# Reading a helical, acid-rich surface: a minibinder against an OmpA family protein

The binder covers a mostly helical face of the OmpA family protein from Flavobacterium cerinum. Small greasy patches there sit among many acidic side chains, with a few loop residues at the edges. Every structure and every binding outcome below is computed from models, not measured in a laboratory.

Target sequence: MNRLLLVFLLVCGFTATAQEEVDTETIPLNYNLAEITINGKVGDKIRLENLNFIGGSDKLLQESEPVLEELLKVLTDNPKLKIQIQGHVCCYIKDPSDISRKRAKAIYKYLIENGIKKRRLSFKSFDGKKPLFNIPEETEEEKAANRRVEIEIIEK

Starting binder, 88 residues: SEELELIIQINTEIATELLEIVKNSALSKKLKKMFEKKLKKIQSDLAKGPTEKELAVIAYSLKIKADVVLRQARKAEERKRKREKKKQ

The two are predicted to dock like this:
Amino acid sequence: MNRLLLVFLLVCGFTATAQEEVDTETIPLNYNLAEITINGKVGDKIRLENLNFIGGSDKLLQESEPVLEELLKVLTDNPKLKIQIQGHVCCYIKDPSDISRKRAKAIYKYLIENGIKKRRLSFKSFDGKKPLFNIPEETEEEKAANRRVEIEIIEK
Amino acid sequence: SEELELIIQINTEIATELLEIVKNSALSKKLKKMFEKKLKKIQSDLAKGPTEKELAVIAYSLKIKADVVLRQARKAEERKRKREKKKQ
């Protein structure tokens, strides 16, 4: 008997419509996809964590499958959700290889191949034009922070 | 509320069951460590007595993780079976 599946289905009925209570100590949460889905608004952005590509390419490493499956689950659970996938690079204001756009496109294609309708998705690159840290960066950590893929809520 | 405490308990039990599934799976060591870290953080946050608003986020994060853990464990088992078949 698959008891874990049965317990899982019961949890799926939990609602997000909680009445706000502001006087209690809050737990510091770091649940980007769950947080943006429940509490996010149009225009809110999150970084896709643990998203790794083969160096210099748009080829996703197998270790990136979990974050892509999480995104797929969120989009499947929330059929009104529309997102834009946004690529960013470090090091250059204008990306000479166009790699951030190719990486955003790879994620876009993954979602379409797994059943998400094209009208719910778009992608683009900002190259290095929207860095978290000024270019030229001072550290490898700053470069890694600028080198990212984000999603933005377009519609909820 | 009493409902809130029950939901916390159910989610804690689910996280425990998922940790056991990860431990016993054919997943790579790297993925096992990644899932274990995330599920243990969920258990820690549940143990802190979250508010109803906080619990909605934690529970949905756990729901997402459960789906992904189960899917990834199944994929890992399929890859193991294909490797064993090719050796024949």

On the target, the helical part of the site runs through A34, E35, T37, I38 and N39, then from Q62 to D77. Loop residues Y31, E49, N50 and N78 complete it. Acids E63, E65, E69, E70 and D77 give the second stretch a negative character, with K73 as a positive exception.

The binder's second and third helices supply most of the modelled contacts. On helix 2, L31, M34 and F35 gather around the target's P66. On helix 3, V57, Y60 and I64 cover the greasy patch around A34, while K65, Q72, K75 and R79 meet the acids. Helix 1 adds I7 and I14, which touch the target's F14 and V7. Each candidate below is compared with the incumbent, the best design so far.

## 1. D45→P

The substitution D45→P, on helix 2, is predicted to diminish binding strongly, and the incumbent stays. D45 hydrogen bonds to the target's Y31; P45 has no lasting contact, and the whole pose moves. V57 also loses its packing on A34. Proline is a poor fit inside a helix and its side chain cannot hydrogen bond, which probably accounts for much of the loss.

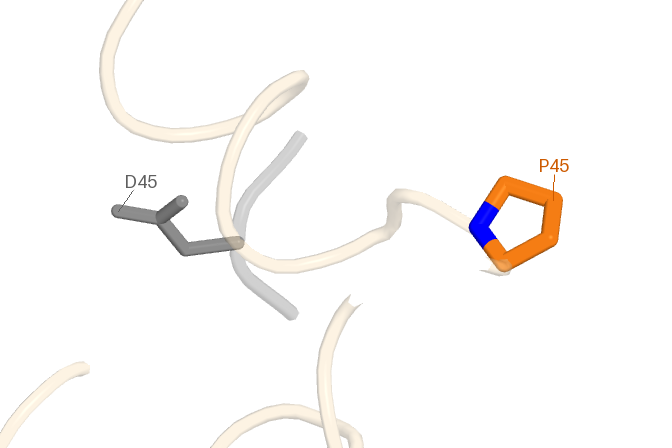
Close-up of D45→P, with the old side chain in gray and the new one in orange, the old binder laid onto the new pose; no target residue (blue) is close enough to be drawn. These views use one predicted model apiece and draw its polar contacts as dashes; only those that persist from model to model count as bonds in the text.

## 2. M34→Q

For M34→Q, on helix 2, predicted affinity is far lower, so the incumbent is kept. M34 rests against the target's P66, whereas Q34 lies against N50 instead. The pose shifts, and V57 again loses A34. A new salt bridge between the binder's D67 and the target's K73 does not make up for this. The likely reason is that a polar side chain replaces a greasy one beside a proline.

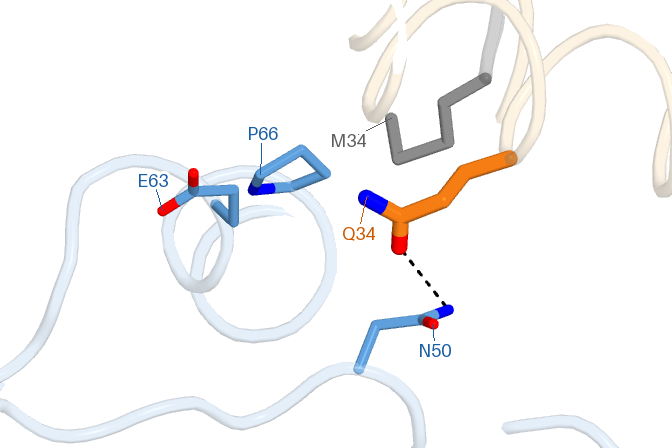
Close-up of M34→Q with target residues N50, E63 and P66.

## 3. I7→A/V68→A

The pair I7→A/V68→A, on helices 1 and 3, has a negative predicted effect, and the incumbent remains. I7 packs against the target's F14, a contact that A7 lacks. V68 fits against P66, E69 and E70, and A68 only grazes them. Both changes trim greasy bulk, which plausibly weakens the packing, but the pair cannot show which one matters more.

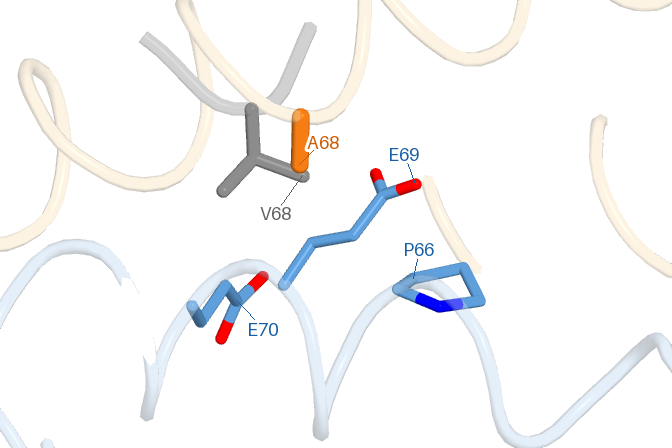
Close-up of V68→A with target residues P66, E69 and E70.

## 4. Q72→Y

Q72→Y, on helix 3, is predicted to diminish binding, leaving the incumbent in place. Q72 hydrogen bonds to the target's E65 and E69 while lying against P66 and E69. Y72 keeps the packing but loses both hydrogen bonds. New salt bridges from K63 to D77 and from D67 to K73 do not rescue the candidate. It seems that polar contact with the two acids counts for more here than aromatic bulk.

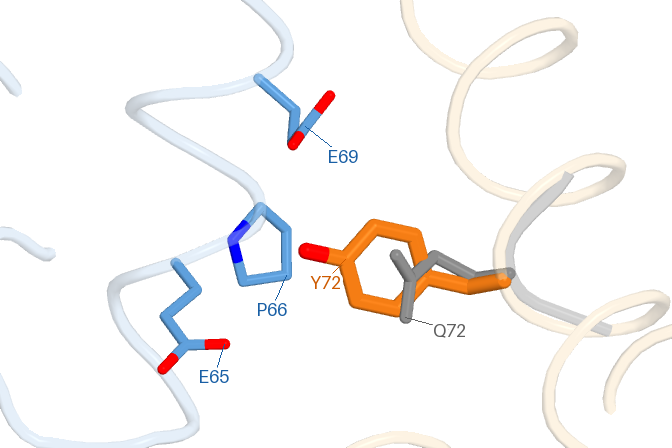
Close-up of Q72→Y, the old binder laid onto the new pose, with target residues E65, P66 and E69.

## 5. Y60→E/K75→P

With Y60→E/K75→P, both on helix 3, predicted affinity drops sharply and the incumbent stands. In the incumbent, Y60 packs on A34, T37, I38 and D77 and hydrogen bonds to D77 and N78, while K75 forms a salt bridge with E69. The model finds no reliable arrangement for the double variant, so its new contacts cannot be read. An added acid near D77 and a proline within a helix are both plausible causes, not separable here.

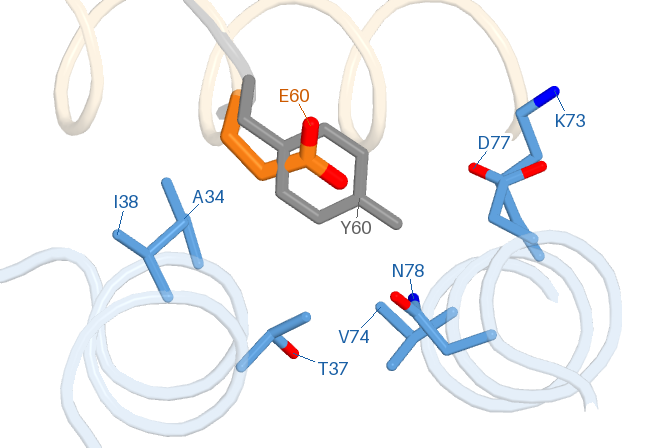
Close-up of Y60→E, the variant laid onto the earlier design's pose, with target residues A34, T37, I38, K73, V74, D77 and N78.

## 6. K75→E

K75→E, a single change on helix 3, has a strongly negative predicted effect; the incumbent is unchanged. K75 pairs its positive charge with the target's E69. E75 would set a negative charge against that acid, and the model no longer settles on a trustworthy pose. Repulsion between like charges is the probable reason. This also shows that losing the lysine can be costly even with Y60 intact.

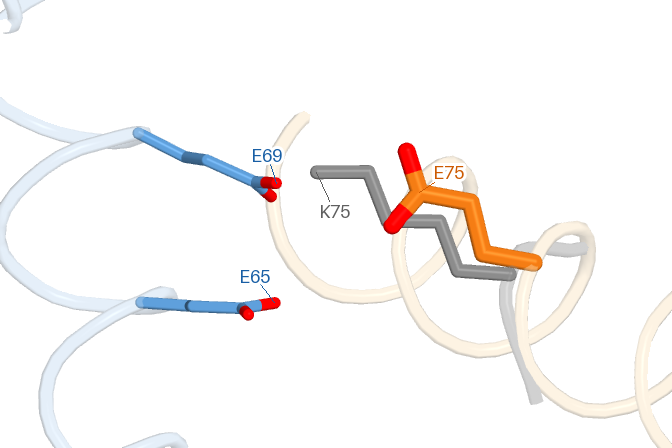
Close-up of K75→E, the variant laid onto the earlier design's pose, with target residues E65 and E69.

## 7. A56→K/A73→V

A56→K/A73→V, both on helix 3, leaves predicted affinity essentially unchanged, and the incumbent is retained. A56 only brushes the target's F14 and I38, and K56 still brushes I38. Position 73 has no lasting target contact as either alanine or valine. With so little at stake at either site, a neutral prediction is unsurprising.

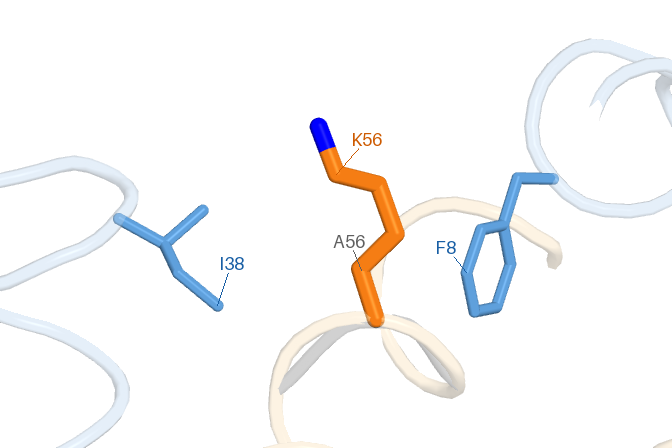
Close-up of A56→K, the old binder laid onto the new pose, with target residues F8 and I38.

## 8. R79→N

For R79→N, near the end of helix 3, predicted affinity is lower, and the incumbent holds its place. R79 lies against the target's Q62 and forms a salt bridge with E65. N79 makes no lasting contact, and V57, farther up the same helix, loses its packing on Y31. Asparagine is shorter and uncharged, so it probably cannot replace arginine's pairing with the acid.

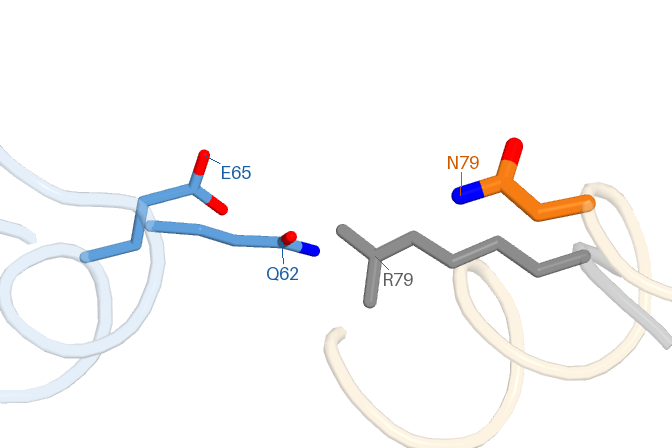
Close-up of R79→N with target residues Q62 and E65.

## 9. N11→L/L31→V

N11→L/L31→V, on helices 1 and 2, is predicted to diminish binding, so the incumbent carries on. Position 11 has no lasting target contact before or after. L31 packs against the target's P66, while the smaller V31 meets E63 instead. Losing greasy contact with the proline is a reasonable explanation, though the paired change at position 11 leaves some doubt.

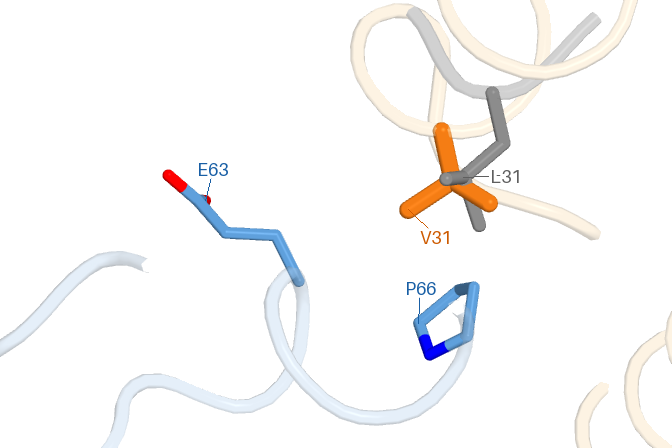
Close-up of L31→V with target residues E63 and P66.

## 10. K30→L/E78→K

K30→L/E78→K, on helices 2 and 3, is predicted to boost binding, and this candidate becomes the incumbent. K30 packs on the target's E63 and forms a salt bridge with it; L30 keeps the packing but gives up the charge pairing. Position 78 has no lasting contact as glutamate or as lysine. The contacts therefore do not explain the gain, and the two substitutions cannot be credited separately. Both carry forward.

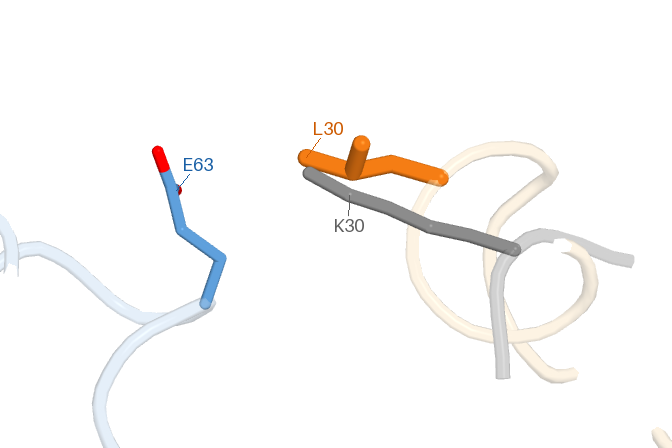
Close-up of K30→L with target residue E63.

## 11. M34→Q

M34→Q, now tested with L30 and K78 present, again gives a far lower predicted affinity, and the incumbent stays. M34 here packs on both N50 and P66, and Q34 keeps only N50. Y60 also loses I38, and I64 loses V74. The repeated result in a changed background supports the same inference: this spot beside P66 favors a greasy side chain over a polar one.

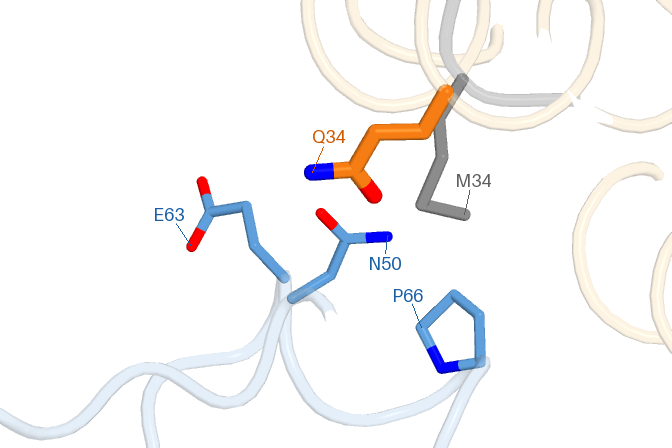
Close-up of M34→Q with target residues N50, E63 and P66.

## 12. Y60→L

Y60→L, on helix 3, has a negative predicted effect, leaving the incumbent in place. Y60 packs on A34, T37 and I38 and hydrogen bonds to D77 and N78. L60 retains all three packing contacts but neither hydrogen bond, since leucine's side chain is wholly nonpolar. That missing polar reach is the likeliest cause. New salt bridges from D67 to K73 and from R71 to E69 do not offset it.

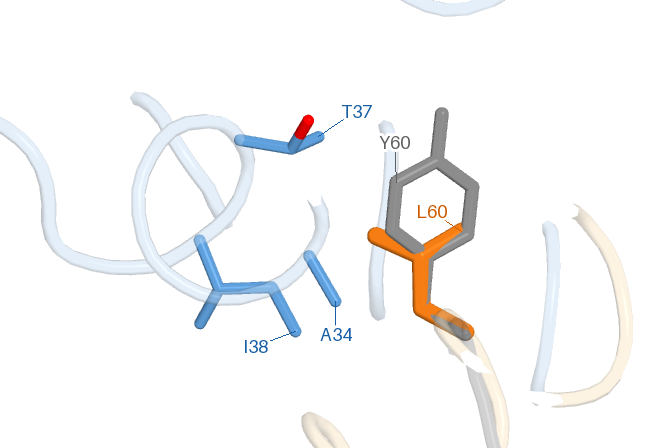
Close-up of Y60→L, the old binder laid onto the new pose, with target residues A34, T37 and I38.

## 13. F35→M

F35→M, on helix 2, produces no real change in predicted affinity, and the incumbent is kept. F35 and M35 both pack on the target's P66. K65 loses its packing on E70, with no visible penalty overall. Both side chains are large and greasy, which probably explains why one can stand in for the other.

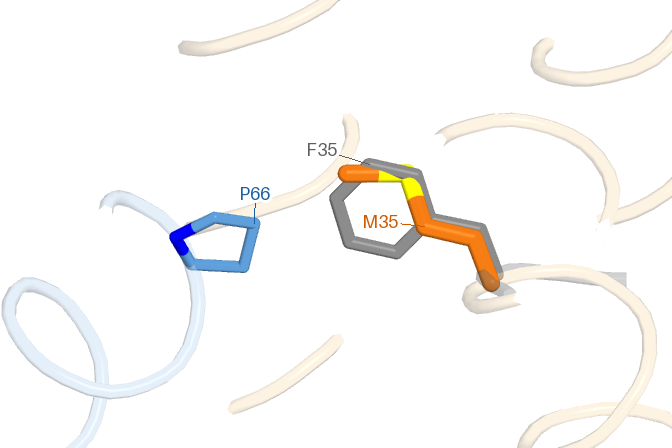
Close-up of F35→M with target residue P66.

## 14. V57→A/K65→N

V57→A/K65→N, both on helix 3, is predicted to diminish binding, and the incumbent remains. V57 covers Y31, A34, E35 and I38; A57 reaches only E35 and I38. K65 has a salt bridge with E70, whereas the uncharged N65 merely grazes that acid. The pose shifts, and although K38 forms its own salt bridge with E70, I58 and D45 lose their packing on Y31. Lost bulk and lost charge may both contribute, in unknown shares.

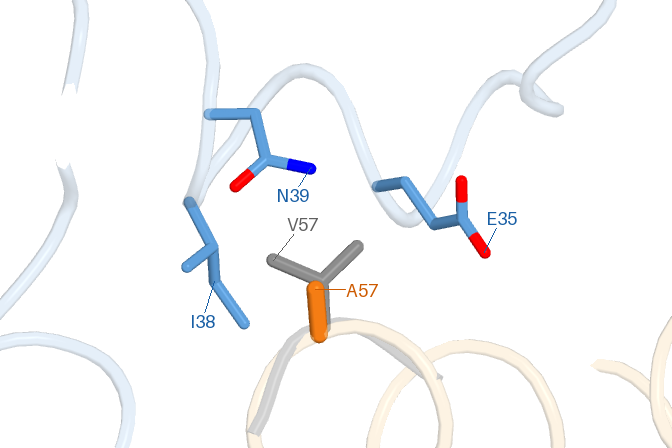
Close-up of V57→A, the old binder laid onto the new pose, with target residues E35, I38 and N39.

## 15. E54→R/S61→I

For E54→R/S61→I, both on helix 3, predicted affinity is lower, and the incumbent is not replaced. E54 packs on I27 and L29, but R54 hardly meets I27. I61 gains ground, adding N32, A34 and E35 to the Y31 contact that S61 already has. The pose moves, however, and V57 loses Y31 and A34. The larger side chain at 61 may displace its neighbors, but the pairing prevents a firm assignment.

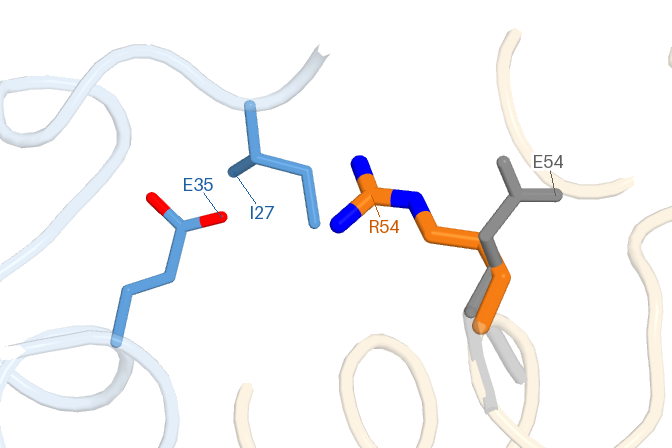
Close-up of E54→R, the old binder laid onto the new pose, with target residues I27 and E35.

## 16. E54→D/R71→Y

E54→D/R71→Y, again on helix 3, has a strongly negative predicted effect, so the incumbent stays. E54 packs on I27 and L29, and R71 packs on E69. No dependable pose emerges for the variant, so the fate of these contacts is unknown. Tyrosine does remove a positive charge beside an acid, but the contacts do not show whether that or the shorter D54 drives the loss.

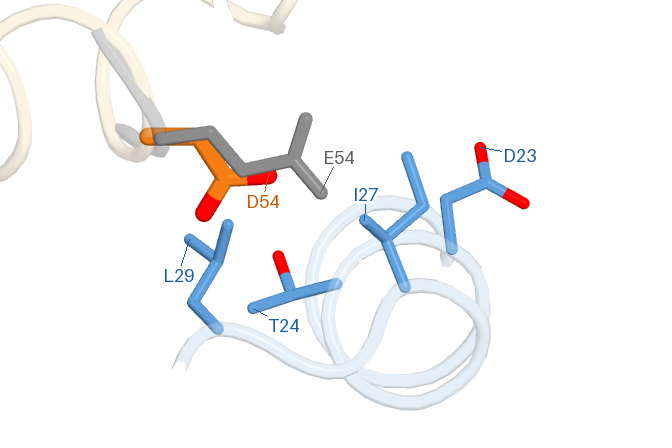
Close-up of E54→D, the variant laid onto the earlier design's pose, with target residues D23, T24, I27 and L29.

## 17. K63→D

K63→D, on helix 3, is predicted to boost binding, and the candidate becomes the incumbent. K63 sits near the target's K73, positive beside positive. D63 turns that clash into a salt bridge, although it also places a negative charge near D77. The gain probably comes from replacing repulsion with attraction at K73. As a lone substitution, it takes the credit itself, and it carries forward.

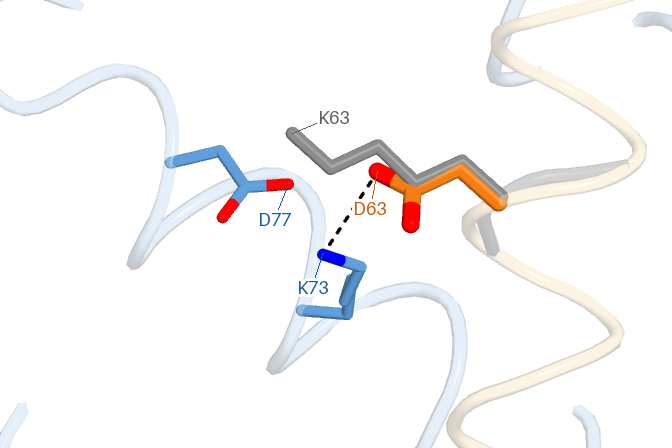
Close-up of K63→D with target residues K73 and D77.

## 18. V68→E/R79→A

With V68→E/R79→A, both on helix 3, predicted affinity falls steeply, and the incumbent is retained. V68 packs on P66, E69 and E70, while R79 packs on Q62 and pairs with E65. The model gives no reliable pose for the variant. A new acid facing E69 and E70, together with the loss of a positive charge near E65, offers a plausible explanation, but the shares cannot be divided.

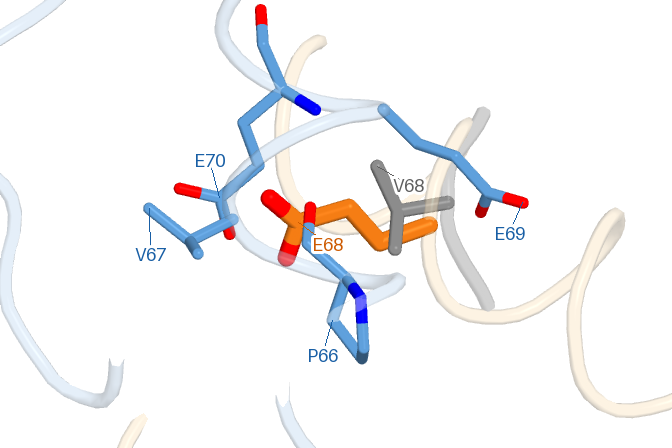
Close-up of V68→E, the variant laid onto the earlier design's pose, with target residues P66, V67, E69 and E70.

## The final design

The last incumbent is the best design overall. It differs from the start by K30→L, E78→K and K63→D, and its predicted affinity is far higher than the starting binder's. The model is confident of its interface.

Final binder: SEELELIIQINTEIATELLEIVKNSALSKLLKKMFEKKLKKIQSDLAKGPTEKELAVIAYSLDIKADVVLRQARKAEKRKRKREKKKQ

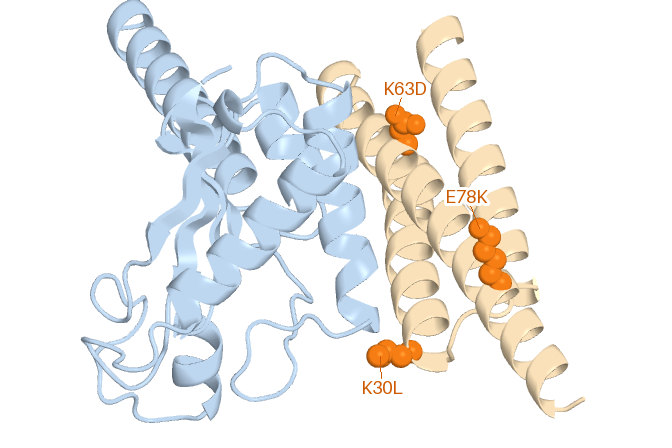
The whole final complex, with the target in pale blue, the binder in pale orange and the side chains that differ from the start as orange spheres.

## What this target wants from a binder

The predictions favor a greasy ridge on helix 2 against P66. Position 34 wants methionine rather than glutamine, a preference seen in two backgrounds. Position 35 accepts phenylalanine or methionine, and position 31 appears to prefer leucine to valine, though that test included a second change. D45 is worth keeping for its contact with Y31, and the predictions disfavor proline there.

On helix 3, position 60 favors tyrosine, which combines packing around A34 and I38 with hydrogen bonds to D77 and N78; leucine supplies only the packing. Valines at 57 and 68 seem useful for filling greasy space, but their substitutions were always tested in pairs.

Charge should answer charge. K75 and R79 suit the acids E69 and E65, and K65 probably suits E70 in the same way. Q72 meets E65 and E69 through hydrogen bonds that tyrosine does not replace. Beside K73, the preference reverses, and an aspartate at 63 outperforms lysine in the predictions.

The things to avoid are new acids facing the target's acids, polar side chains against P66, and the loss of contacts that combine packing with polarity. Extra contacts alone are no guarantee, as the isoleucine at 61 suggests. Leucine at 30 with lysine at 78 is favored as a pair, for reasons the contacts leave open.